Reshaping a nanobody against TusC

The starting design is a 122-residue nanobody that lies across a helix and along a strand of its target, the sulfurtransferase complex subunit TusC. All structures and binding outcomes here are computed, not measured.

Target sequence: MKKLLFVQDKSPHGSIAGQEGLDAILMGSAFADCTVLLLEDGIYQVLDGQQPSSLGTKNYSVTYKALFDYGVKHIFCSETDLQERDLKTDDLLITVEPQSDDQIKKLFVDHDVILSF

Starting nanobody: AVQLQASGGGFVQPGGSLRLSCAASGFTDDDYIVGWFRQAPGKEREFVSAIDWEDGSTYYADSVKGRFTISRDNSKNTVYLQMNSLRAEDTATYYCAALGISGGRRQATMYWGQGTQVTVSS

Modelled complex:
Amino acid sequence: MKKLLFVQDKSPHGSIAGQEGLDAILMGSAFADCTVLLLEDGIYQVLDGQQPSSLGTKNYSVTYKALFDYGVKHIFCSETDLQERDLKTDDLLITVEPQSDDQIKKLFVDHDVILSF
Amino acid sequence: AVQLQASGGGFVQPGGSLRLSCAASGFTDDDYIVGWFRQAPGKEREFVSAIDWEDGSTYYADSVKGRFTISRDNSKNTVYLQMNSLRAEDTATYYCAALGISGGRRQATMYWGQGTQVTVSS
């Protein structure tokens, strides 16, 4: 079974890259060993205060919560990127496991496919 | 480039059936997952079902499990979605999508077909 690492490093605002990434995770997660890694402004995708819009924009918190039902085992984030943004894991709407820079390097080595959007 | 053509939508009464088709072309040496999303007006696009192009394994969203069946015909490069026991809440535009998952680090994209309308109403 392939090991896929999905990197989400874009803000939920200003582009559809985060939304396309989530659609890809949903479709790929049943067929592969999928891990999600939140880097940089991607952390804001799961920050409290994200509001659904009547214009049909993606509700990031609801979709991320559903990923565990689709077989995603781990959602990681950068510990450094949290600290630089004055955030703690308790500020996030889903269970996220912070990783050191060395742990993140190991994630990139340990996965067969690394997908960024 | 990968191109996807969805068809088979239409108007049907509750409890009825439809079969959607997604004809694919331009697949490369990549490993593809092919599936369906749907979007009703004013709502988020939601995952429906997908199939692994290589081994034929399938997956379904809970809302359609037991009612919808995804399959493929490799001789025609086509994925089908058989939709049975249709309900009003299945009314949406249905989109075929594909994702390549071959090895390496890359900037990826989802390939999307044009939507096909399914309307379930009395």

Numbering runs sequentially along each chain, not by an antibody scheme. Target residues are marked as such; all others belong to the binder.

The target helix presents Asp23, Ala24, Met27, Ala30 and Phe31. The binder covers it with Ile33 in CDR1, Ala50, Asp52, Ser57 and Tyr59 in CDR2, Leu99 and Met110 in CDR3, and framework residues Phe37, Phe47 and Trp112. The CDR3 backbone at Gly104, Arg106 and Ala108 hydrogen-bonds to the target backbone at Asp112, Ile114 and Ser116, much as neighbouring strands do in a sheet. Salt bridges join Asp31 to target Lys2 and Arg45 to target Asp23. This design is the first baseline, meaning the best so far, on which the next is built.

Would you expect Val34Ser, Ile51Thr, Ser57Arg and Gly104Met to destabilise the complex? Yes, it is likely destabilised. Arg57 adds a hydrogen bond to the backbone of target Phe31, but Met104 loses glycine's backbone bonds to target Asp112 and Ile114, and the next two residues lose packing on the strand. Positions 34 and 51 only graze the target, so a loosened CDR3 is a plausible cause.

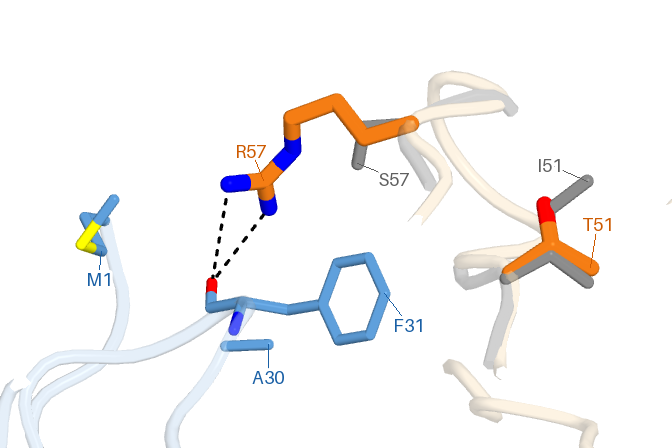
Ser57Arg and Ile51Thr beside target Met1, Ala30 and Phe31, with old side chains gray, new ones orange and target residues blue. In every panel, a dashed line is a polar contact in that particular model; the discussion ignores those that don't recur across predictions.

Briefly, what do Ala50Val and Asp52Arg do to binding? They are predicted to impair it. Both CDR2 positions still rest on target Phe31, yet Asp31 loses its salt bridge and Phe47 leaves target Met27. The bulkier pair may nudge the binder out of place.

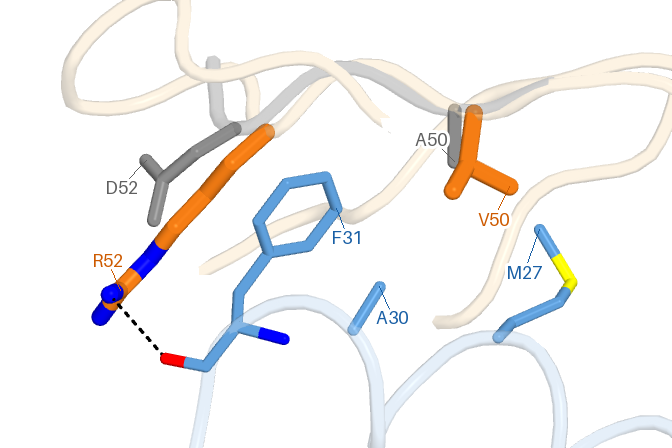
Ala50Val and Asp52Arg near target Met27, Ala30 and Phe31.

Do Gly100Asp and Arg105Tyr leave binding better or worse than the baseline? Better, by prediction, and both are carried forward. Asp100 only brushes target Leu115, while Tyr105 lies against target Phe108 and Ile114, as arginine did. An aromatic ring may suit that nonpolar patch better than a charge, though neither substitution is tested alone. Elsewhere, Arg45 gains a backbone hydrogen bond to target Lys58.

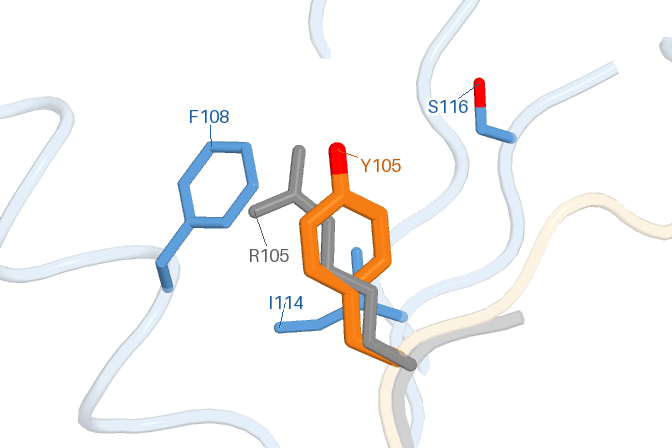
Arg105Tyr with target Phe108, Ile114 and Ser116.

Were the binder to carry Ala97Arg and Tyr105Asn, how would it fare? Likely worse than the baseline. Arg97, at the base of CDR3, forms new salt bridges with target Glu20 and Asp23. However, the small, polar Asn105 no longer reaches target Phe108, and Arg106 comes off target Leu115. The added charge pairs apparently do not repay the lost packing.

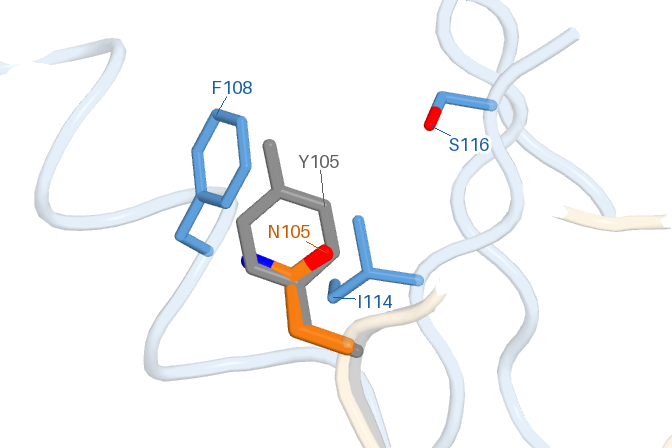
Tyr105Asn with target Phe108, Ile114 and Ser116.

Would you expect Ile51Val and Tyr59Gly to help the binder engage? No, modelled engagement seems unaffected, and the baseline stays. Position 51 remains peripheral. Removing the Tyr59 ring gives up packing on target Ala30, Phe31 and Tyr70, while Phe47 picks up target Ala30. That ring appears dispensable despite its contacts.

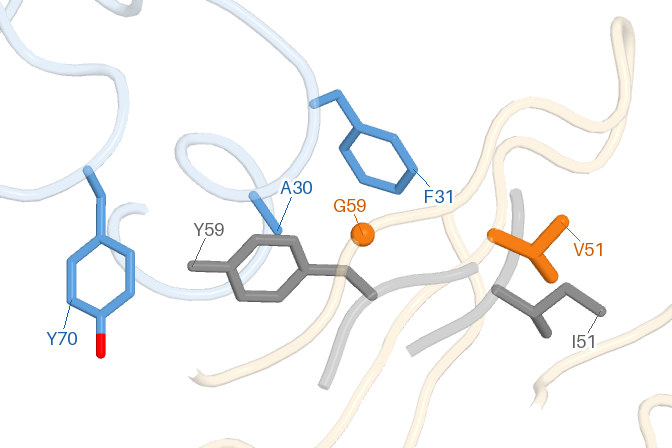
Tyr59Gly and Ile51Val near target Ala30, Phe31 and Tyr70.

Does a design with Gly103Leu and Arg106Glu gain or lose affinity? It loses a great deal of predicted affinity. Arg106 paired its backbone with target Ile114 and Ser116 and leaned on target Leu115; Glu106 keeps only a faint touch there. Leu103 finds no lasting partner. The broken strand pairing probably explains the loss, though either substitution could contribute.

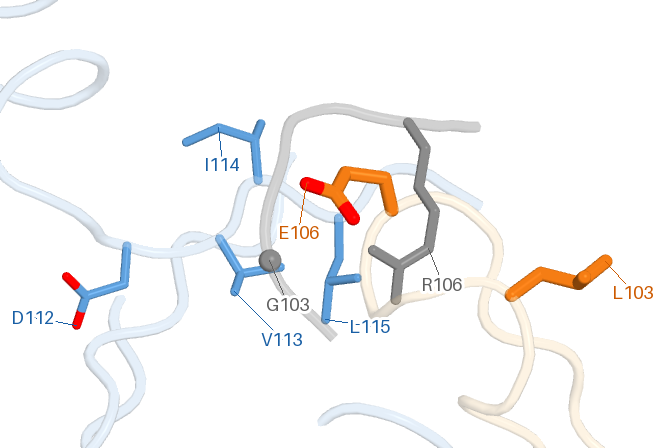
Arg106Glu and Gly103Leu beside target Asp112, Val113, Ile114 and Leu115.

Should Asp100Pro and Gly103Pro destabilise the complex? Yes, they likely do. Neither position touches the target much before or after, but Ile101, between them, loses a backbone hydrogen bond to target Lys2. Proline restricts backbone shape, so the pair may bend CDR3 unfavorably.

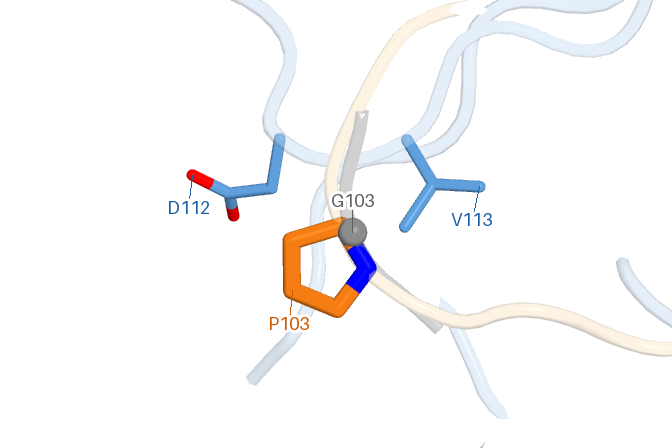
Gly103Pro near target Asp112 and Val113.

What is the effect of Ile101Gln and Arg106Ser on binding? They are predicted to impair it severely. Both positions keep their backbone hydrogen bonds, but Gln101 gives up packing on target Leu4, and Ser106 on target Leu115. Leu99 also leaves target Phe6. This suggests that backbone pairing needs support from side chains covering the nonpolar strands.

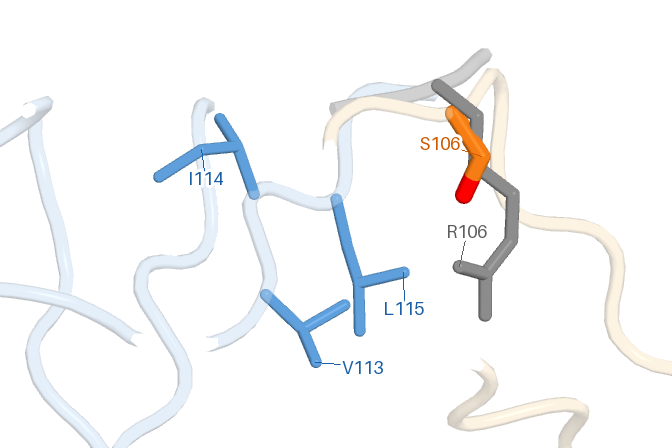
Arg106Ser beside target Val113, Ile114 and Leu115.

Is binding better or worse with Leu99Trp and Ile101Val? Far worse in the prediction, which yields no reliable bound arrangement and so no new contacts to read. In the baseline, Leu99 fits against target Phe6 and Ala24, and Ile101 against target Leu4. Tryptophan may be too large for the space between strand and helix.

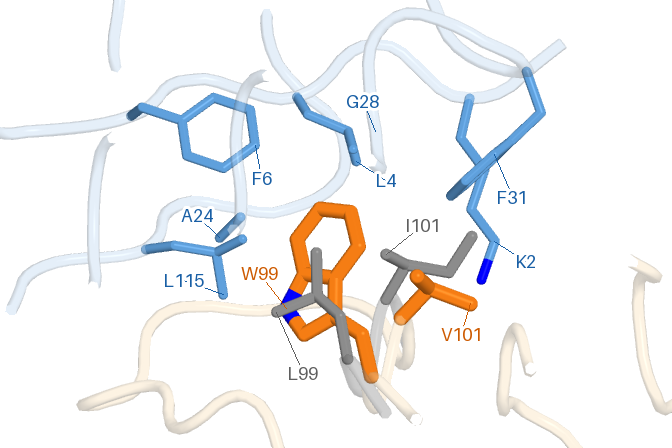
Leu99Trp and Ile101Val with target Leu4, Phe6, Ala24 and Leu115.

How would a binder carrying Asp31Gln, Ile51Met, Gly103Tyr and Gln107Trp fare? Likely on par with the baseline, which is retained. Gln31 replaces the salt bridge to target Lys2 with a hydrogen bond, and Met51 stays marginal. Trp107 still lies on target Ser116 but lacks glutamine's hydrogen bonds. New packing by Tyr103 on target Lys2 and Asp112 may offset these losses.

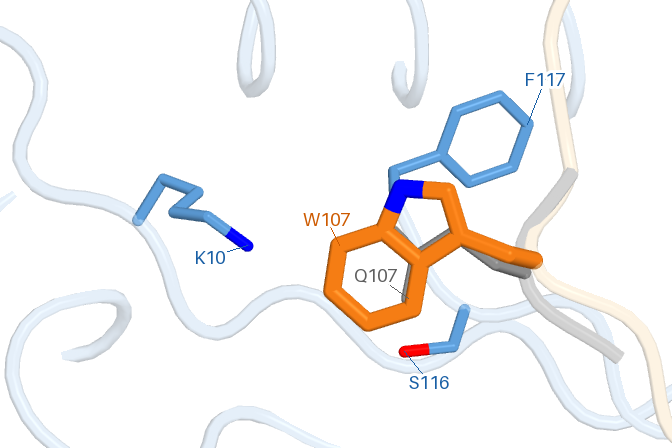
Gln107Trp near target Lys10, Ser116 and Phe117.

Should Ala50Leu, Asp52Phe, Ser57Val and Met110Ile help engagement? No, they are expected to hinder it greatly, and the binder cannot be placed with confidence. Previously, Ala50 sat against target Met27 and Phe31, and Met110 spanned target Asp23, Ala24 and Met27. Extra CDR2 bulk or a branched residue at 110 might crowd the helix, but the cause is unresolved.

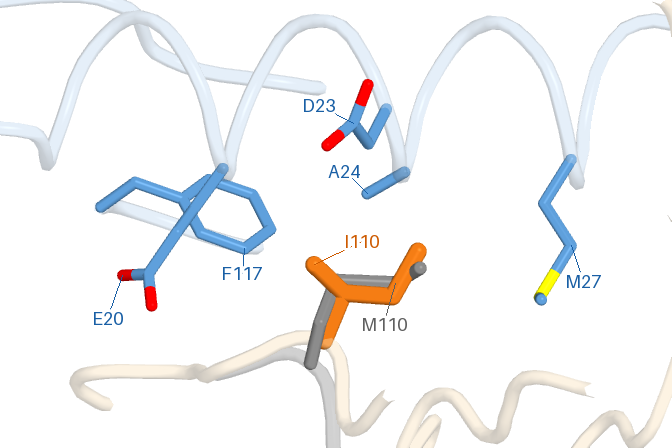
Met110Ile with target Glu20, Asp23, Ala24, Met27 and Phe117.

Is affinity gained or lost with Asp52Leu and Ala108Gly? Predicted affinity rises, and this design becomes the baseline. Leu52 meets target Phe31 as aspartate did, but offers the ring a nonpolar partner. Gly108 gives up alanine's packing on target Leu115 and Phe117 while keeping its backbone bond to target Ser116. The gain could reflect better matched chemistry in CDR2, more freedom in CDR3, or both.

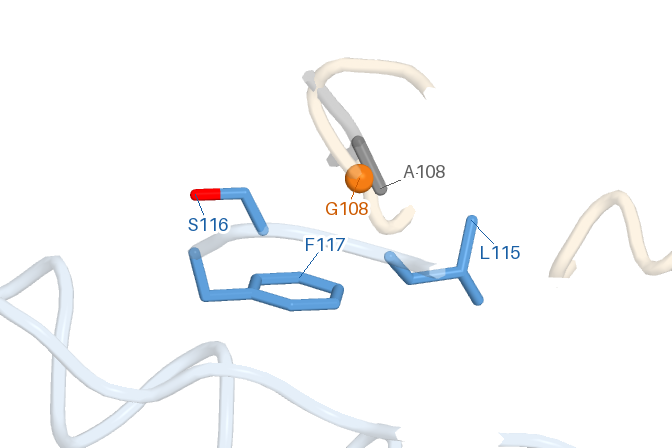
Ala108Gly beside target Leu115, Ser116 and Phe117.

Would you expect Arg106Val and Met110Leu to make the complex less stable? Yes, stability likely falls. Val106 keeps the backbone bond to target Ile114 but loses the one to target Ser116, along with packing on target Leu115. Leu110 no longer reaches target Met27. Both sites seem to prefer long, flexible side chains.

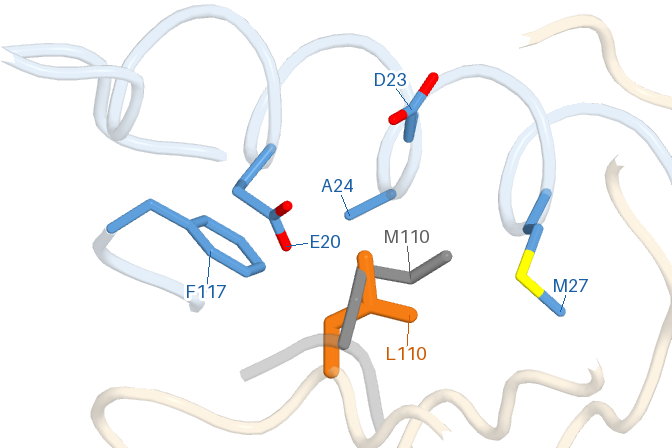
Met110Leu with target Asp23, Ala24 and Met27.

In short, how do Tyr59Leu and Gly108Leu affect binding? They sharply impair it in the model. Leu59 loses target Phe31 and Tyr70. Leu108 gains packing on target Phe6, Ala24, Leu115 and Phe117, but framework contacts with target Gly56 and Lys58 disappear. Since removing the Tyr59 ring was tolerated earlier, Leu108 may be acting as a wedge that shifts the binder.

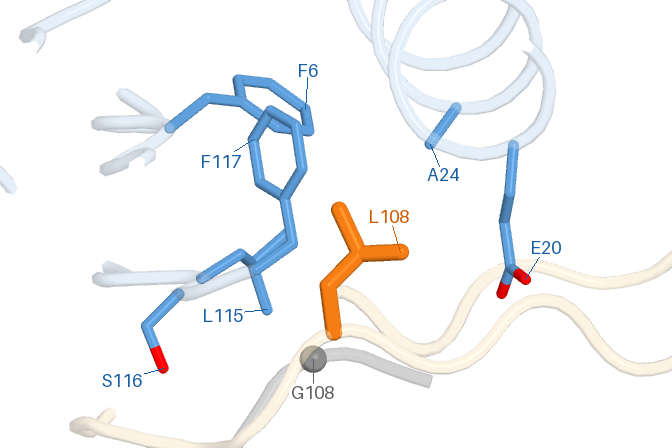
Gly108Leu among target Phe6, Ala24, Leu115 and Phe117.

With Tyr59Asp, Gly104Tyr, Tyr105Phe and Arg106Ser, does the binder hold its target more or less tightly than the baseline does? Less tightly, as computed. Tyr104 adds a hydrogen bond to the backbone of target Phe108, but Phe105 loses its packing on that residue and Asp59 loses target Tyr70. Ser106 again keeps the strand pairing without covering target Leu115, a recurring loss that may matter here too.

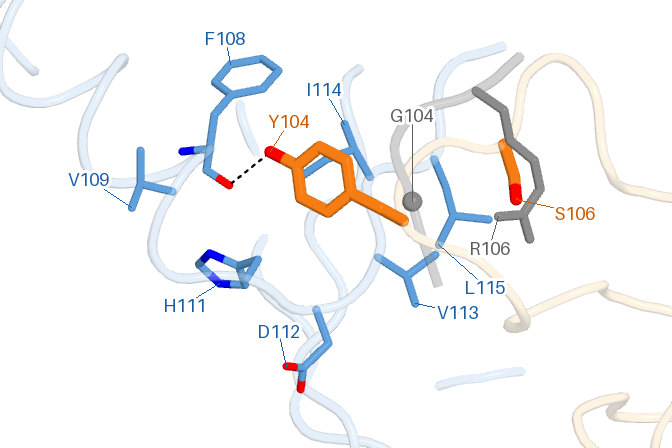
Gly104Tyr and Arg106Ser near target Phe108, Asp112, Ile114 and Leu115.

Were the binder given Ile101Leu, Gly104Lys, Gln107Arg and Thr109Gly, how would it compare? Likely better, and all four enter the baseline. Leu101 preserves packing on target Leu4. Lys104 keeps the backbone bond to target Ile114 and hydrogen-bonds to the backbone of target Phe108 and His111, near a helix end where exposed carbonyls can welcome a positive charge. Arg107 gains a salt bridge with target Asp9, despite the like charge of target Lys10 nearby, and Gly109 gives up only a slight touch. The new polar contacts plausibly help, though none is isolated.

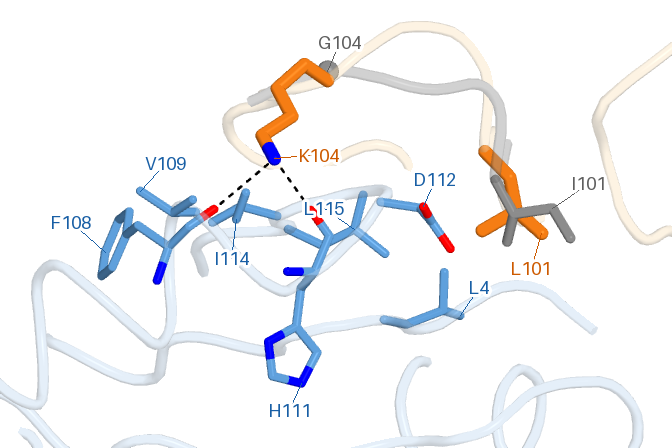
Gly104Lys and Ile101Leu with target Leu4, Phe108, His111 and Ile114.

Would Val34Ile and Tyr105Val help the binder engage? No, predicted engagement looks unchanged, so neither is kept. Position 34 still only skims target Met27. In this baseline Tyr105 packs only against target Ile114, and valine does the same, so a smaller nonpolar group seems sufficient.

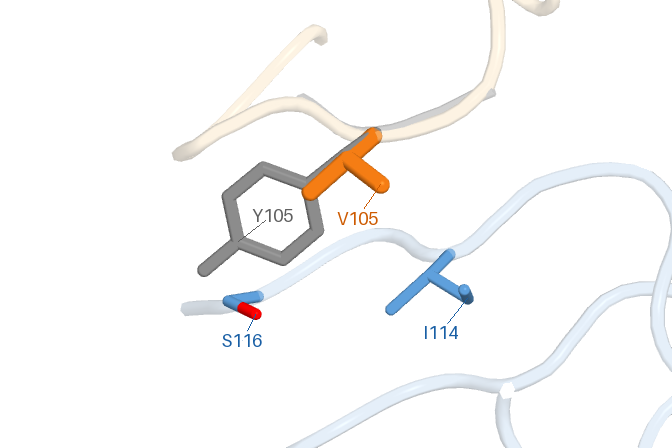
Tyr105Val beside target Ile114 and Ser116.

Does the design with Leu99Gln, Arg107Ile, Gly108Leu and Met110Tyr gain or lose affinity? Its expected affinity drops steeply. Gln99 trades target Phe6 and Ala24 for target Leu115, Ile107 forfeits the salt bridge, and Tyr110 leaves target Asp23 and Met27 while reaching target Glu20. Leu108 again makes broad contact while framework bonds break, consistent with overfilling its site.

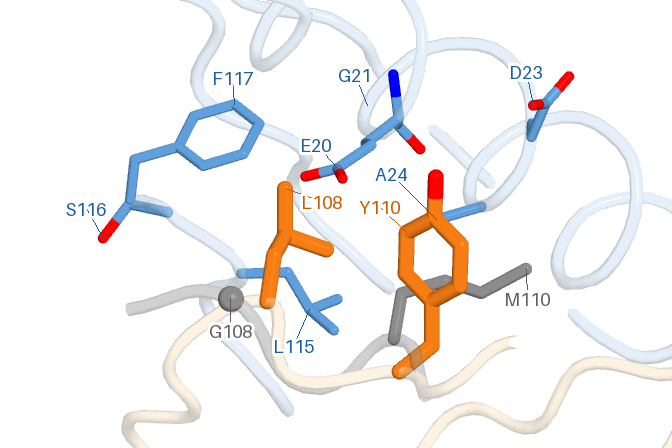
Met110Tyr and Gly108Leu among target Glu20, Ala24, Leu115 and Phe117.

Would you expect Gly35Ser, Leu99Phe, Gly103Pro and Lys104Thr to destabilise the complex? Yes, likely by a wide margin. No trustworthy placement emerges, so contacts cannot explain the result. Phenylalanine may crowd the leucine's site on target Phe6 and Ala24, and threonine lacks lysine's reach, but the other two substitutions could also contribute.

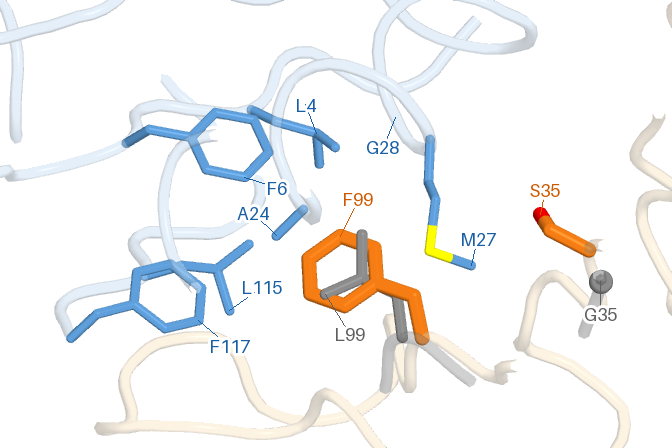
Leu99Phe and Gly35Ser near target Phe6, Ala24, Met27 and Gly28.

The best design overall carries Asp52Leu, Gly100Asp, Ile101Leu, Gly104Lys, Arg105Tyr, Gln107Arg, Ala108Gly and Thr109Gly. Its interface is confidently modelled, and it is predicted to bind far better than the start.

Final nanobody: AVQLQASGGGFVQPGGSLRLSCAASGFTDDDYIVGWFRQAPGKEREFVSAILWEDGSTYYADSVKGRFTISRDNSKNTVYLQMNSLRAEDTATYYCAALDLSGKYRRGGMYWGQGTQVTVSS

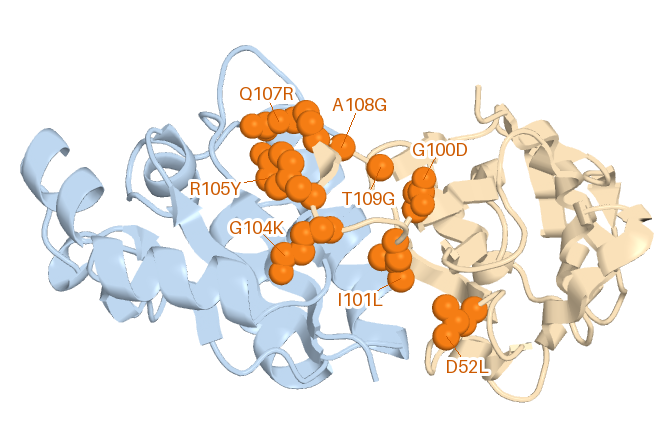
The whole final complex, with the target pale blue, the binder pale orange and side chains that differ from the start as orange spheres.

Against TusC, the predictions favor a CDR3 whose backbone at 104, 106 and 108 pairs with target Ile114 and Ser116, supported by well-fitted side chains. That means leucine at 99 against target Phe6 and Ala24, leucine or isoleucine at 101 on target Leu4, a nonpolar surface at 105, arginine at 106 across target Leu115, and glycine or alanine at 108. They also favor Lys104 reaching the target backbone and Arg107 beside target Asp9. Along the target helix, they favor keeping Met110, a small Ala50 and the framework contacts, with leucine at 52 facing target Phe31. Positions 34, 51 and 59 appear more forgiving.

The predictions disfavor aromatic or polar replacements at 99, shorter or acidic residues at 106, bulk at 108, branched or aromatic residues at 110, and proline at 103. Because the substitutions come in groups, each preference is an inference, but together they favor preserving the strand pairing and the close fit on the helix over simply adding contacts.